# Mutational review of a nanobody against UPF0147 protein LS215_1454

The target, UPF0147 protein LS215_1454 from Saccharolobus islandicus: MSMPYDNEAKIKQAVILLQKIVNDTSVPRNIRRAATDAIRNLQDLGLSPAVRAANAIGILEDISQDPNMPTHARISIWNVVSILETVKD

The starting nanobody (VHH): QLQLVESGGGLVQAGGSLRLSCTASGRSNPMGWFRQGPGKEREFVALIFIRTGKTYYADSVKGRFTISRDNAKNTLYLQMNSLKSEDTAVYYCAAFVFDEETGEPYTYWGKGTRVTVSS

The predicted pose of the binder on its target:
């Protein structure tokens, strides 16, 4: 309760933000699909938190090349990256 | 609070060059540039991931603009070459920060620097 955010709490917060993108119909389908794939990687409990975060970051960096990504989705995705880059084993 | 101070804007002839700077008061990852033209919504220009050095550009600026960072000075740059009238806008520096004490991600914006490209 007074503990700093741990890795699983950070991942859960990242998933919540990504789910908002998945549910946003103003975001193109391929970008929403990349957000879904990032969530799946974040929830892969067979991998350590840092590996899950790194895999999700890779997906999000790759989709950042899409010129059709709306500005609000870009901001949301980069806020997710800011969280995930703090996840360490 | 993170503070961002942009500079380098001005009036330039089409085909000319400008270099924008943004000095940040703290650490962030990633950082980037956005712009807002007259009567338009704010749009993405360029981004750099500080830890990896990877860069991304809007299609409209690829090949003409270069984003870079001086880690020692904590300063972000945007080199703008071959400027067009369509590049006229207020350019904003953006920084993305996760605050581990609050558990919240934040987006910080500078106040903007104006670039005007005349024919």
């Amino acid at each position: 309760m007074s503990m700093p955010y741990d890795n699983e709490a950070k991942i859960k917060q990242a998933v919540i933000l990504l789910q908002k993108i998945v549910n946003d119909t103003s975001v193109p389908r391929n970008i929403r699909r990349a957000a879904t794939d990032a969530i799946r990687n974040l929830q892969d409990l067979g991998l350590s938190p840092a590996v899950r975060a790194a895999n999700a970051i890779g997906i999000l960096e790759d989709i950042s090349q899409d010129p059709n990504m709306p500005t609000h989705a870009r901001i949301s995705i980069w806020n997710v990256v800011s969280i995930l880059e703090t996840v360490k084993d | 609070q993170l503070q961002l101070v942009e500079s380098g804007g001005g009036l330039v002839q089409a085909g000319g060059s400008l270099r924008l700077s943004c000095t940040a008061s703290g650490r962030s990852n990633p950082m980037g540039w956005f712009r807002q033209g007259p009567g338009k919504e704010r749009e993405f220009v360029a981004l750099i991931f500080i830890r990896t050095g990877k860069t991304y550009y809007a299609d409209s600026v690829k090949g003409r603009f270069t984003i870079s960072r001086d880690n020692a000075k904590n300063t972000l740059y945007l080199q703008m070459n071959s400027l067009k009238s369509e590049d006229t806008a207020v350019y904003y520096c953006a920084a993305f920060v996760f605050d581990e004490e609050t558990g919240e991600p934040y987006t910080y914006w500078g106040k903007g620097t104006r670039v005007t490209v005349s024919s």

Residues are numbered sequentially along each chain, without an antibody numbering scheme. The site was almost entirely helical. The target's Ile75, Trp78, Val81 and Ile83 offered a hydrophobic surface, accompanied by the acidic Glu61, Asp62 and Glu85 and by Lys10, Gln13 and Asn79. The starting binder covered Ile75 and Trp78 with a group that included Phe34, Phe44, Leu47, Phe96 and Trp109.

All structures, and all judgments of whether a mutation helped, hurt or preserved binding, came from computation rather than measurement. Each variant was compared with the parent sequence, meaning the best design at that point, and only an improvement replaced it.

## N29Q

N29Q was predicted to be tolerated, and the parent sequence stayed as it was. The binder's Asn29 only grazed the target's Ser82 and Glu85, and the longer glutamine made similarly faint contact with Glu85. Exchanging one amide for another at the margin probably left little to gain or lose.

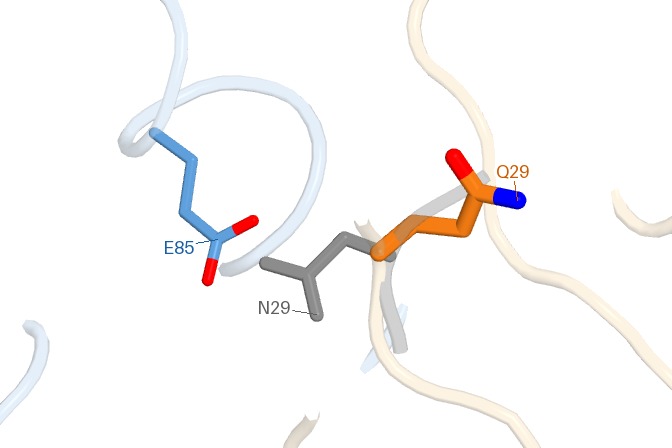
N29Q beside the target's Glu85, with the old side chain in gray, the new one in orange and target residues in blue. These views use one predicted model apiece and draw its polar contacts as dashes; the discussion ignores those that don't recur across predictions.

## V97R, E104H and T107H

The calculation was indifferent to V97R, E104H and T107H together, and they were not kept. In the binder, His104 formed a hydrogen bond to the target's Gln13, while His107 preserved threonine's bond to target Asn79 and added packing against Ile75. Binder residue 97 hardly reached the target as either valine or arginine. The extra contacts brought no evident benefit.

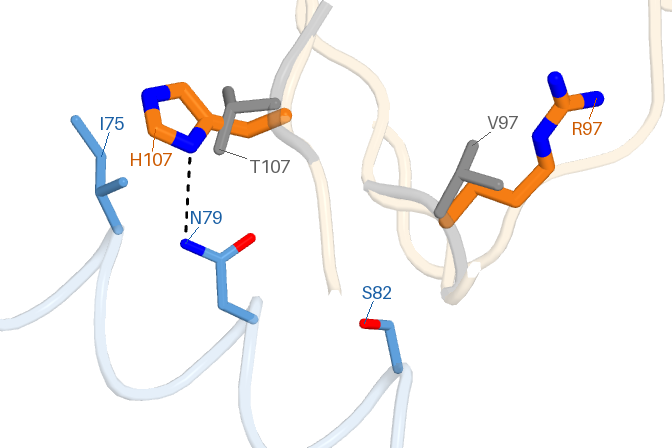
T107H and V97R with the target's Ile75, Asn79 and Ser82.

## P105W

P105W was disfavored by the calculation and dropped. The binder's Pro105 had rested against the target's Asn79 and Ile83. Tryptophan kept both contacts and extended to Gln13 and Leu17, but packing was lost elsewhere, including that of binder Pro30 on target Trp78. The bulky ring may have shifted the binder, or the loop may have needed proline's backbone constraint.

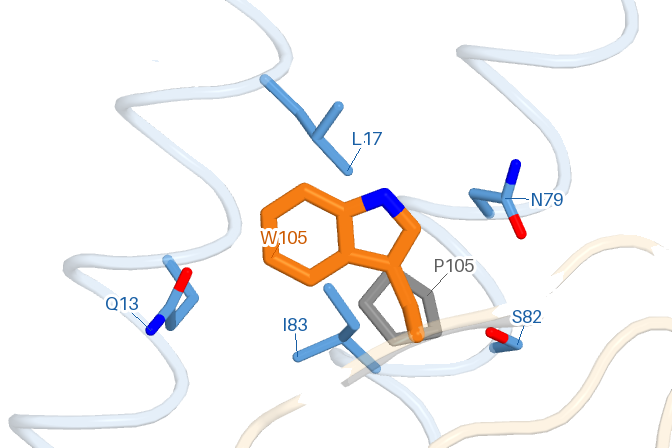
P105W among the target's Gln13, Leu17, Asn79, Ser82 and Ile83.

## R51S, V97I and F98Y

The combination of R51S, V97I and F98Y was predicted to be neutral and was not adopted. Binder Ser51 replaced arginine's salt bridge to the target's Glu85 with a hydrogen bond, and Ile97 remained peripheral. Binder Tyr98 kept the ring's contacts with target Lys10, Ile83 and Thr86, though not Ser82. Each replacement apparently did enough of its predecessor's work.

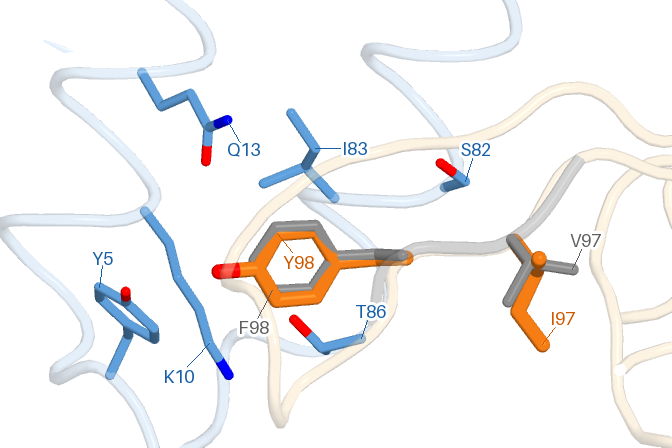
F98Y and V97I near the target's Lys10, Ser82, Ile83 and Thr86.

## N29Q, F49R and K54R

With N29Q, F49R and K54R, the variant was expected to be a far stronger binder, and it became the parent sequence. The binder's Phe49 had lain against the target's Glu61 and Val81. Arginine instead formed salt bridges to both Glu61 and Glu85 while touching Ile57. Binder Arg54 retained lysine's bridge to target Glu61 and added another to Asp62.

Arginine's broad, positively charged guanidinium group can engage more than one carboxylate, which plausibly suited this acidic patch. N29Q had been neutral alone, pointing toward the arginines, but their contributions were not separated.

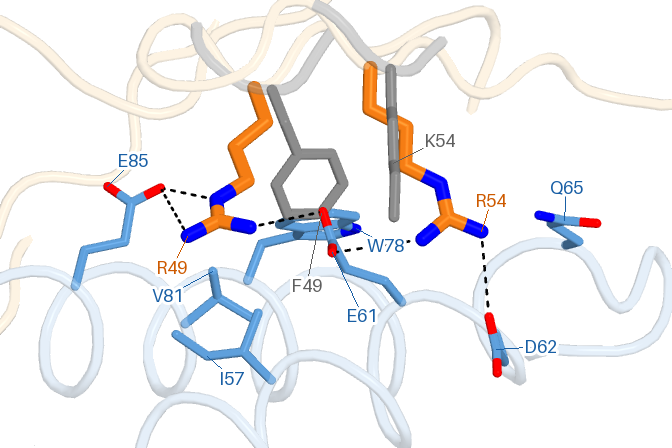
F49R and K54R with target residues including Ile57, Glu61, Asp62 and Glu85.

## R49H, T52K and P105L

Together, R49H, T52K and P105L were predicted to be severely damaging and were discarded. Binder His49 made hydrogen bonds to the target's Glu61 and Glu85 in place of salt bridges, although Lys52 gained a bridge to Glu61. Binder Leu105 touched the same residues as proline, but nearby Thr107 lost its bond to target Asn79. Reduced charge at 49, a looser loop at 105, or both could have been responsible.

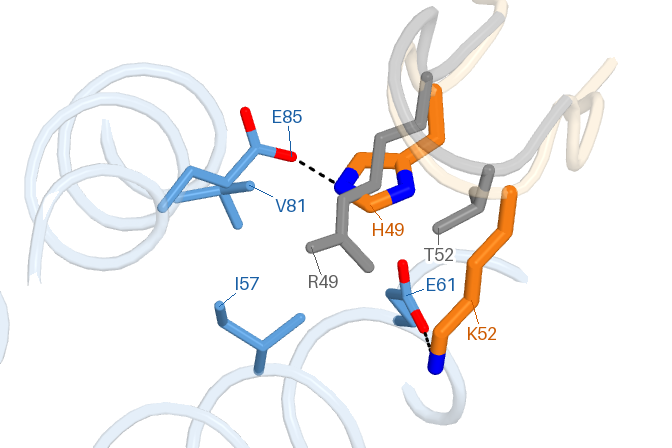
R49H and T52K facing the target's Ile57, Glu61, Val81 and Glu85.

## Y56H, F98N and T107H

The calculation disfavored the variant carrying Y56H, F98N and T107H, so it was set aside. Binder His56 hydrogen-bonded to the target's Glu61 and Gln65 but covered less of the site than tyrosine. Binder Asn98 exchanged packing on target Lys10, Ser82, Ile83 and Thr86 for a bond to the Ser82 backbone. Binder His107 still bonded to target Asn79, so lost aromatic packing seemed the likelier cause.

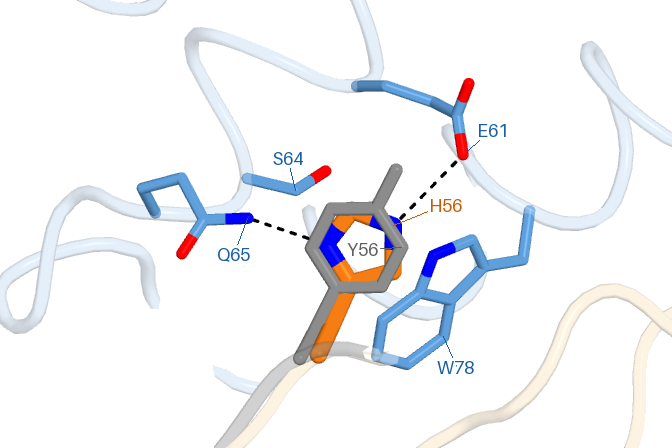
Y56H beside the target's Glu61, Ser64, Gln65 and Trp78.

## Y56F

Y56F was predicted to be advantageous and entered the parent sequence. Removing the hydroxyl cost the binder a hydrogen bond to the target's Glu61 and contact with Ser64, while the ring stayed against Glu61, Gln65 and Trp78. These contacts did not explain the gain, though a hydrogen bond does not always repay the cost of stripping water from its partners.

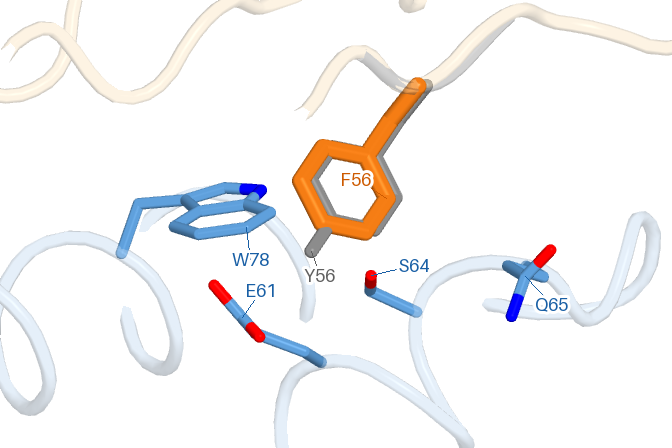
Y56F with the target's Glu61, Ser64, Gln65 and Trp78.

## R49M, R51K and P105Q

R49M, R51K and P105Q were expected to give a weaker binder and were not retained. Binder Met49 preserved arginine's packing on the target's Glu61, Trp78 and Val81 but could form neither salt bridge. Binder Lys51 almost lost touch with target Glu85, while Gln105 gained a hydrogen bond to target Asn79. Poorer pairing with the acids was a plausible cause, inseparable here from the loss of proline.

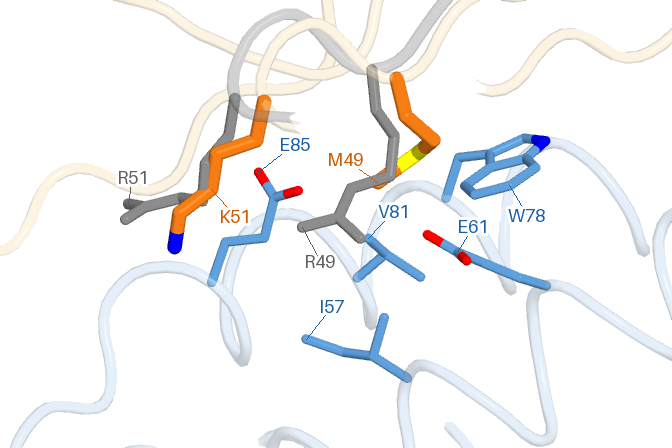
R49M and R51K near the target's Glu61, Trp78, Val81 and Glu85.

## F98Y

On its own, F98Y was predicted to be tolerated, leaving the parent sequence unchanged. Tyrosine lay against the target's Lys10, Ser82, Ile83 and Thr86 just as phenylalanine had, suggesting that the shared ring was what mattered. The binder's Arg51 lost its salt bridge to target Glu85 without an evident penalty.

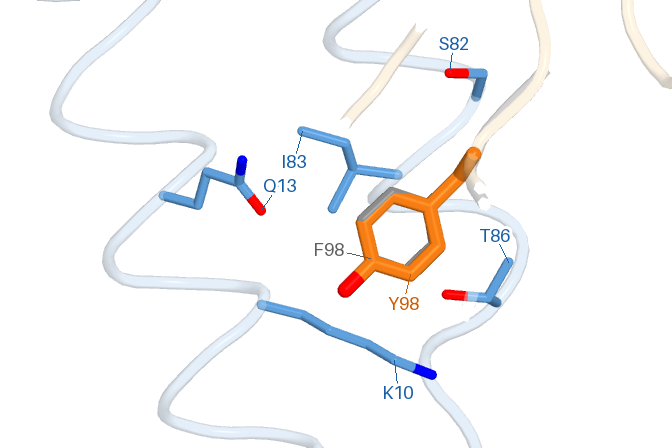
F98Y among the target's Lys10, Gln13, Ser82, Ile83 and Thr86.

## V97L

V97L made no appreciable difference to the calculation and was not carried forward. Like valine, the binder's Leu97 only skimmed the target's Ser82. This agreed with the neutral combinations containing arginine or isoleucine here, and suggested little direct role in recognition.

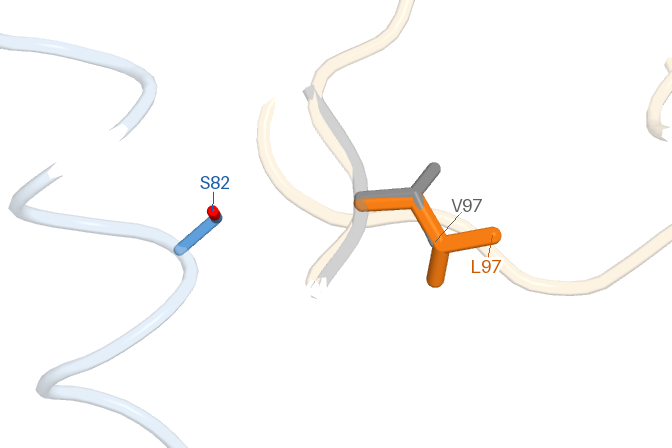
V97L next to the target's Ser82.

## R49S

R49S was predicted to be tolerated, and the parent sequence kept arginine. Serine gave up the salt bridges to the target's Glu61 and Glu85 but hydrogen-bonded to Glu61 and still touched Trp78. The binder's Thr52 also gained a bond to Glu61. These polar contacts may have compensated, so a positive charge at 49 did not appear essential.

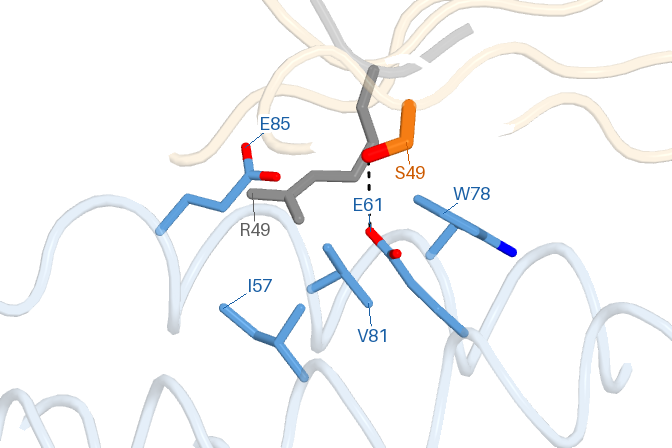
R49S with the target's Ile57, Glu61, Trp78, Val81 and Glu85.

## F98V

F98V was predicted to be damaging and was dropped. Valine still met the target's Ser82 and Ile83 but no longer packed against Lys10 or Thr86. Further along the binder's loop, Glu100 lost its salt bridge to target Lys10, and Gly103 its backbone bond to target Gln13. A full aromatic ring probably both spanned this surface and helped position the loop.

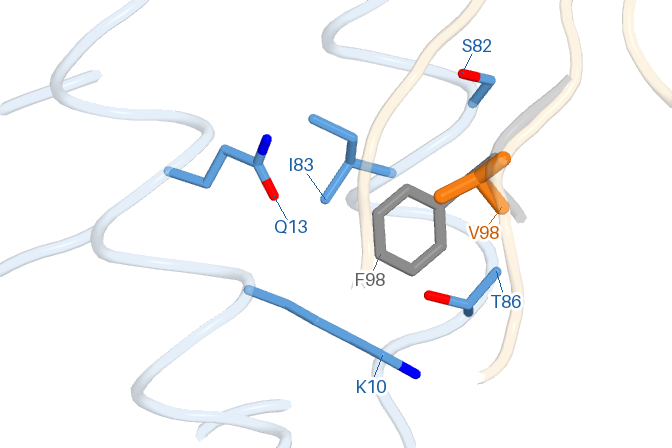
F98V beside the target's Lys10, Gln13, Ser82, Ile83 and Thr86.

## F56K, P105L and T107Q

F56K, P105L and T107Q were strongly disfavored as a set, and none was kept. Binder Lys56 bonded to the backbone of the target's Glu61 but surrendered the ring's contacts with Gln65 and Trp78. Binder Gln107 lost the hydrogen bond to target Asn79, and the binder's Arg49 and Arg51 each lost a salt bridge. Leu105 again kept proline's contacts. Its recurrence in a large predicted loss cast suspicion on it without isolating it.

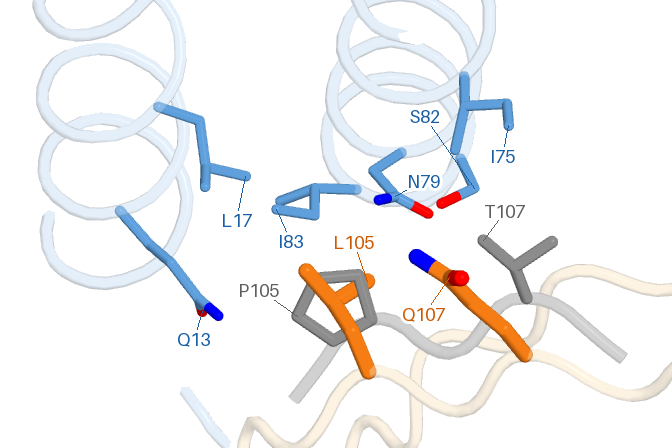
P105L and T107Q with target residues including Ile75, Asn79 and Ile83.

## P30A, F56Y and E104Q

The calculation favored P30A, F56Y and E104Q together, making this variant the parent sequence. Binder Ala30 stayed on the target's Trp78 but left Ser82, which binder Gln29 picked up. The restored Tyr56 regained its bond to target Glu61 and contact with Ser64, and binder Gln104 bonded to target Gln13 as glutamate had.

Because phenylalanine had earlier outperformed tyrosine at 56, the benefit may have come from freeing the backbone at 30 or removing the charge at 104. No variant isolated either effect.

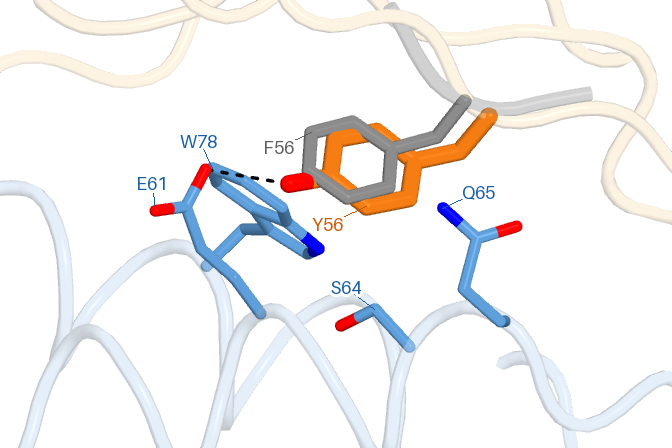
F56Y facing the target's Glu61, Ser64, Gln65 and Trp78.

## Q104Y

The Q104Y variant was expected to bind about as well as the parent sequence and did not replace it. Tyrosine lost the hydrogen bond to the target's Gln13, while binder Glu101 gained contacts with target Met1 and Ser2. Either the bond contributed little or the new contacts offset its loss.

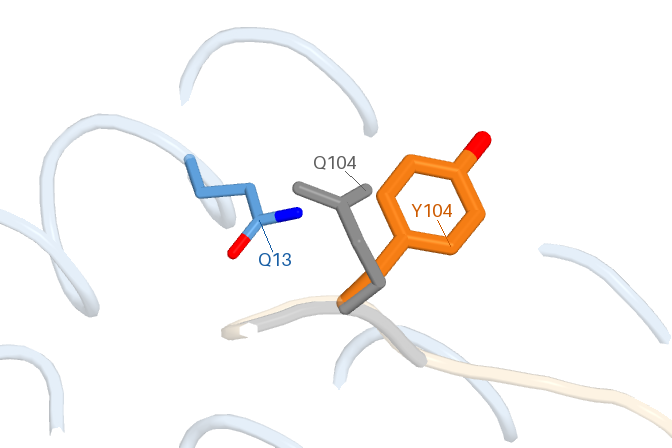
Q104Y next to the target's Gln13.

## P105G

P105G was predicted to be highly damaging, so proline stayed. With no side chain, binder Gly105 scarcely reached the target's Asn79 and Ile83, and binder Phe98 lost its packing on target Ser82. Glycine also makes a backbone much more flexible. Together with the tryptophan result, this suggested that proline supplied both a compact contact and a defined loop shape.

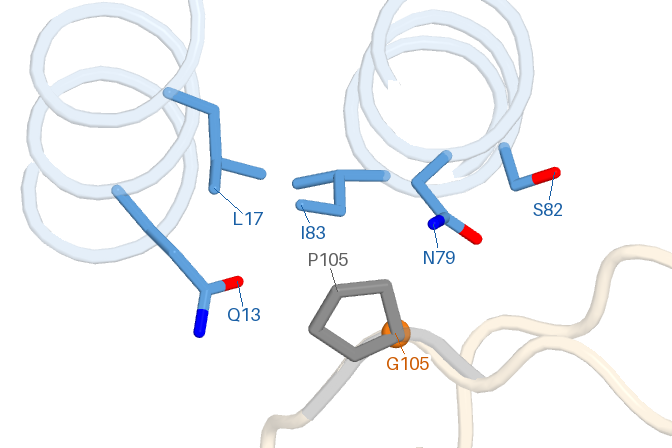
P105G among the target's Gln13, Leu17, Asn79, Ser82 and Ile83.

## F98Y in the Ala30 background

Repeated in the newer parent sequence, F98Y was again predicted to be neutral and was not adopted. Both rings covered the target's Lys10, Ser82, Ile83 and Thr86. Binder Thr102 gained a backbone bond to target Tyr5, and binder Arg54 lost its bridge to target Glu61, with no apparent net effect.

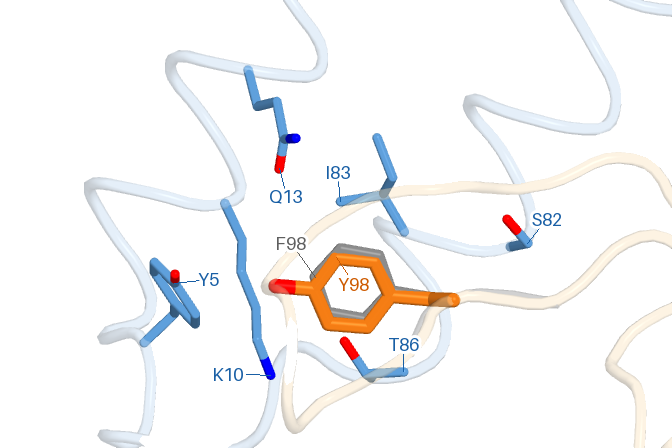
F98Y with the target's Tyr5, Lys10, Gln13, Ser82, Ile83 and Thr86.

## R49L

The R49L variant was expected to be a weaker binder and was set aside. Leucine maintained packing on the target's Glu61 and Trp78 but lost the salt bridges to Glu61 and Glu85, and binder Tyr56 lost its bond to Glu61. Unlike the tolerated serine, leucine offered the carboxylates no polar partner, which may explain the difference.

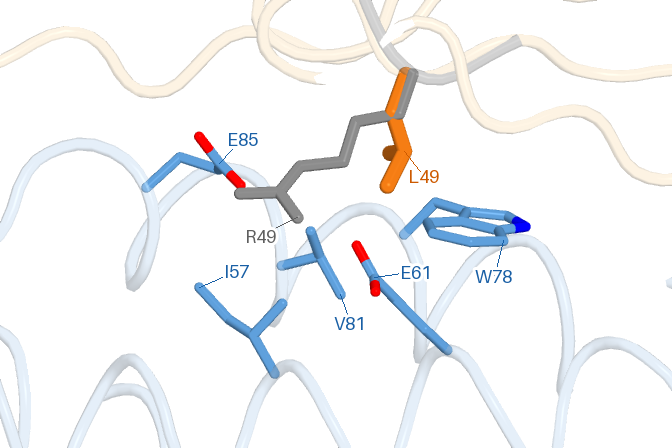
R49L near the target's Ile57, Glu61, Trp78, Val81 and Glu85.

## The resulting design and the target's preferences

The best design overall: QLQLVESGGGLVQAGGSLRLSCTASGRSQAMGWFRQGPGKEREFVALIRIRTGRTYYADSVKGRFTISRDNAKNTLYLQMNSLKSEDTAVYYCAAFVFDEETGQPYTYWGKGTRVTVSS

This sequence arose from the P30A, F56Y and E104Q variant. It differed from the start by N29Q, P30A, F49R, K54R and E104Q, with position 56 back at tyrosine. It was expected to be a far stronger binder than the starting nanobody, and its interface was modelled with confidence.

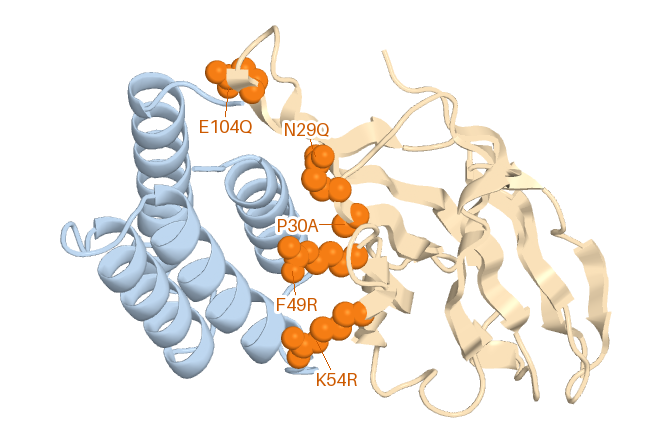
The whole final complex, with the target in pale blue, the binder in pale orange and side chains that differ from the start as orange spheres.

The predictions favored a binder that met the target's Glu61, Asp62 and Glu85 with charged or hydrogen-bonding groups. The large gain came with arginines at binder positions 49 and 54. Serine was tolerated at 49, whereas leucine was disfavored, as were combinations containing methionine or histidine. At binder position 56 they favored phenylalanine or tyrosine, with phenylalanine ahead in the only direct comparison.

Around the target's Ile83, they favored phenylalanine or tyrosine at binder position 98 and proline at 105. The binder's Phe34, Leu47, Phe96 and Trp109 covered target Ile75 and Trp78 in the final model, but were never varied. Binder positions 29, 97 and 104 appeared more permissive. The clearest changes to avoid, according to the predictions, were a nonpolar side chain at 49, a small one at 98 and replacement of Pro105, which was disfavored in every variant that included it.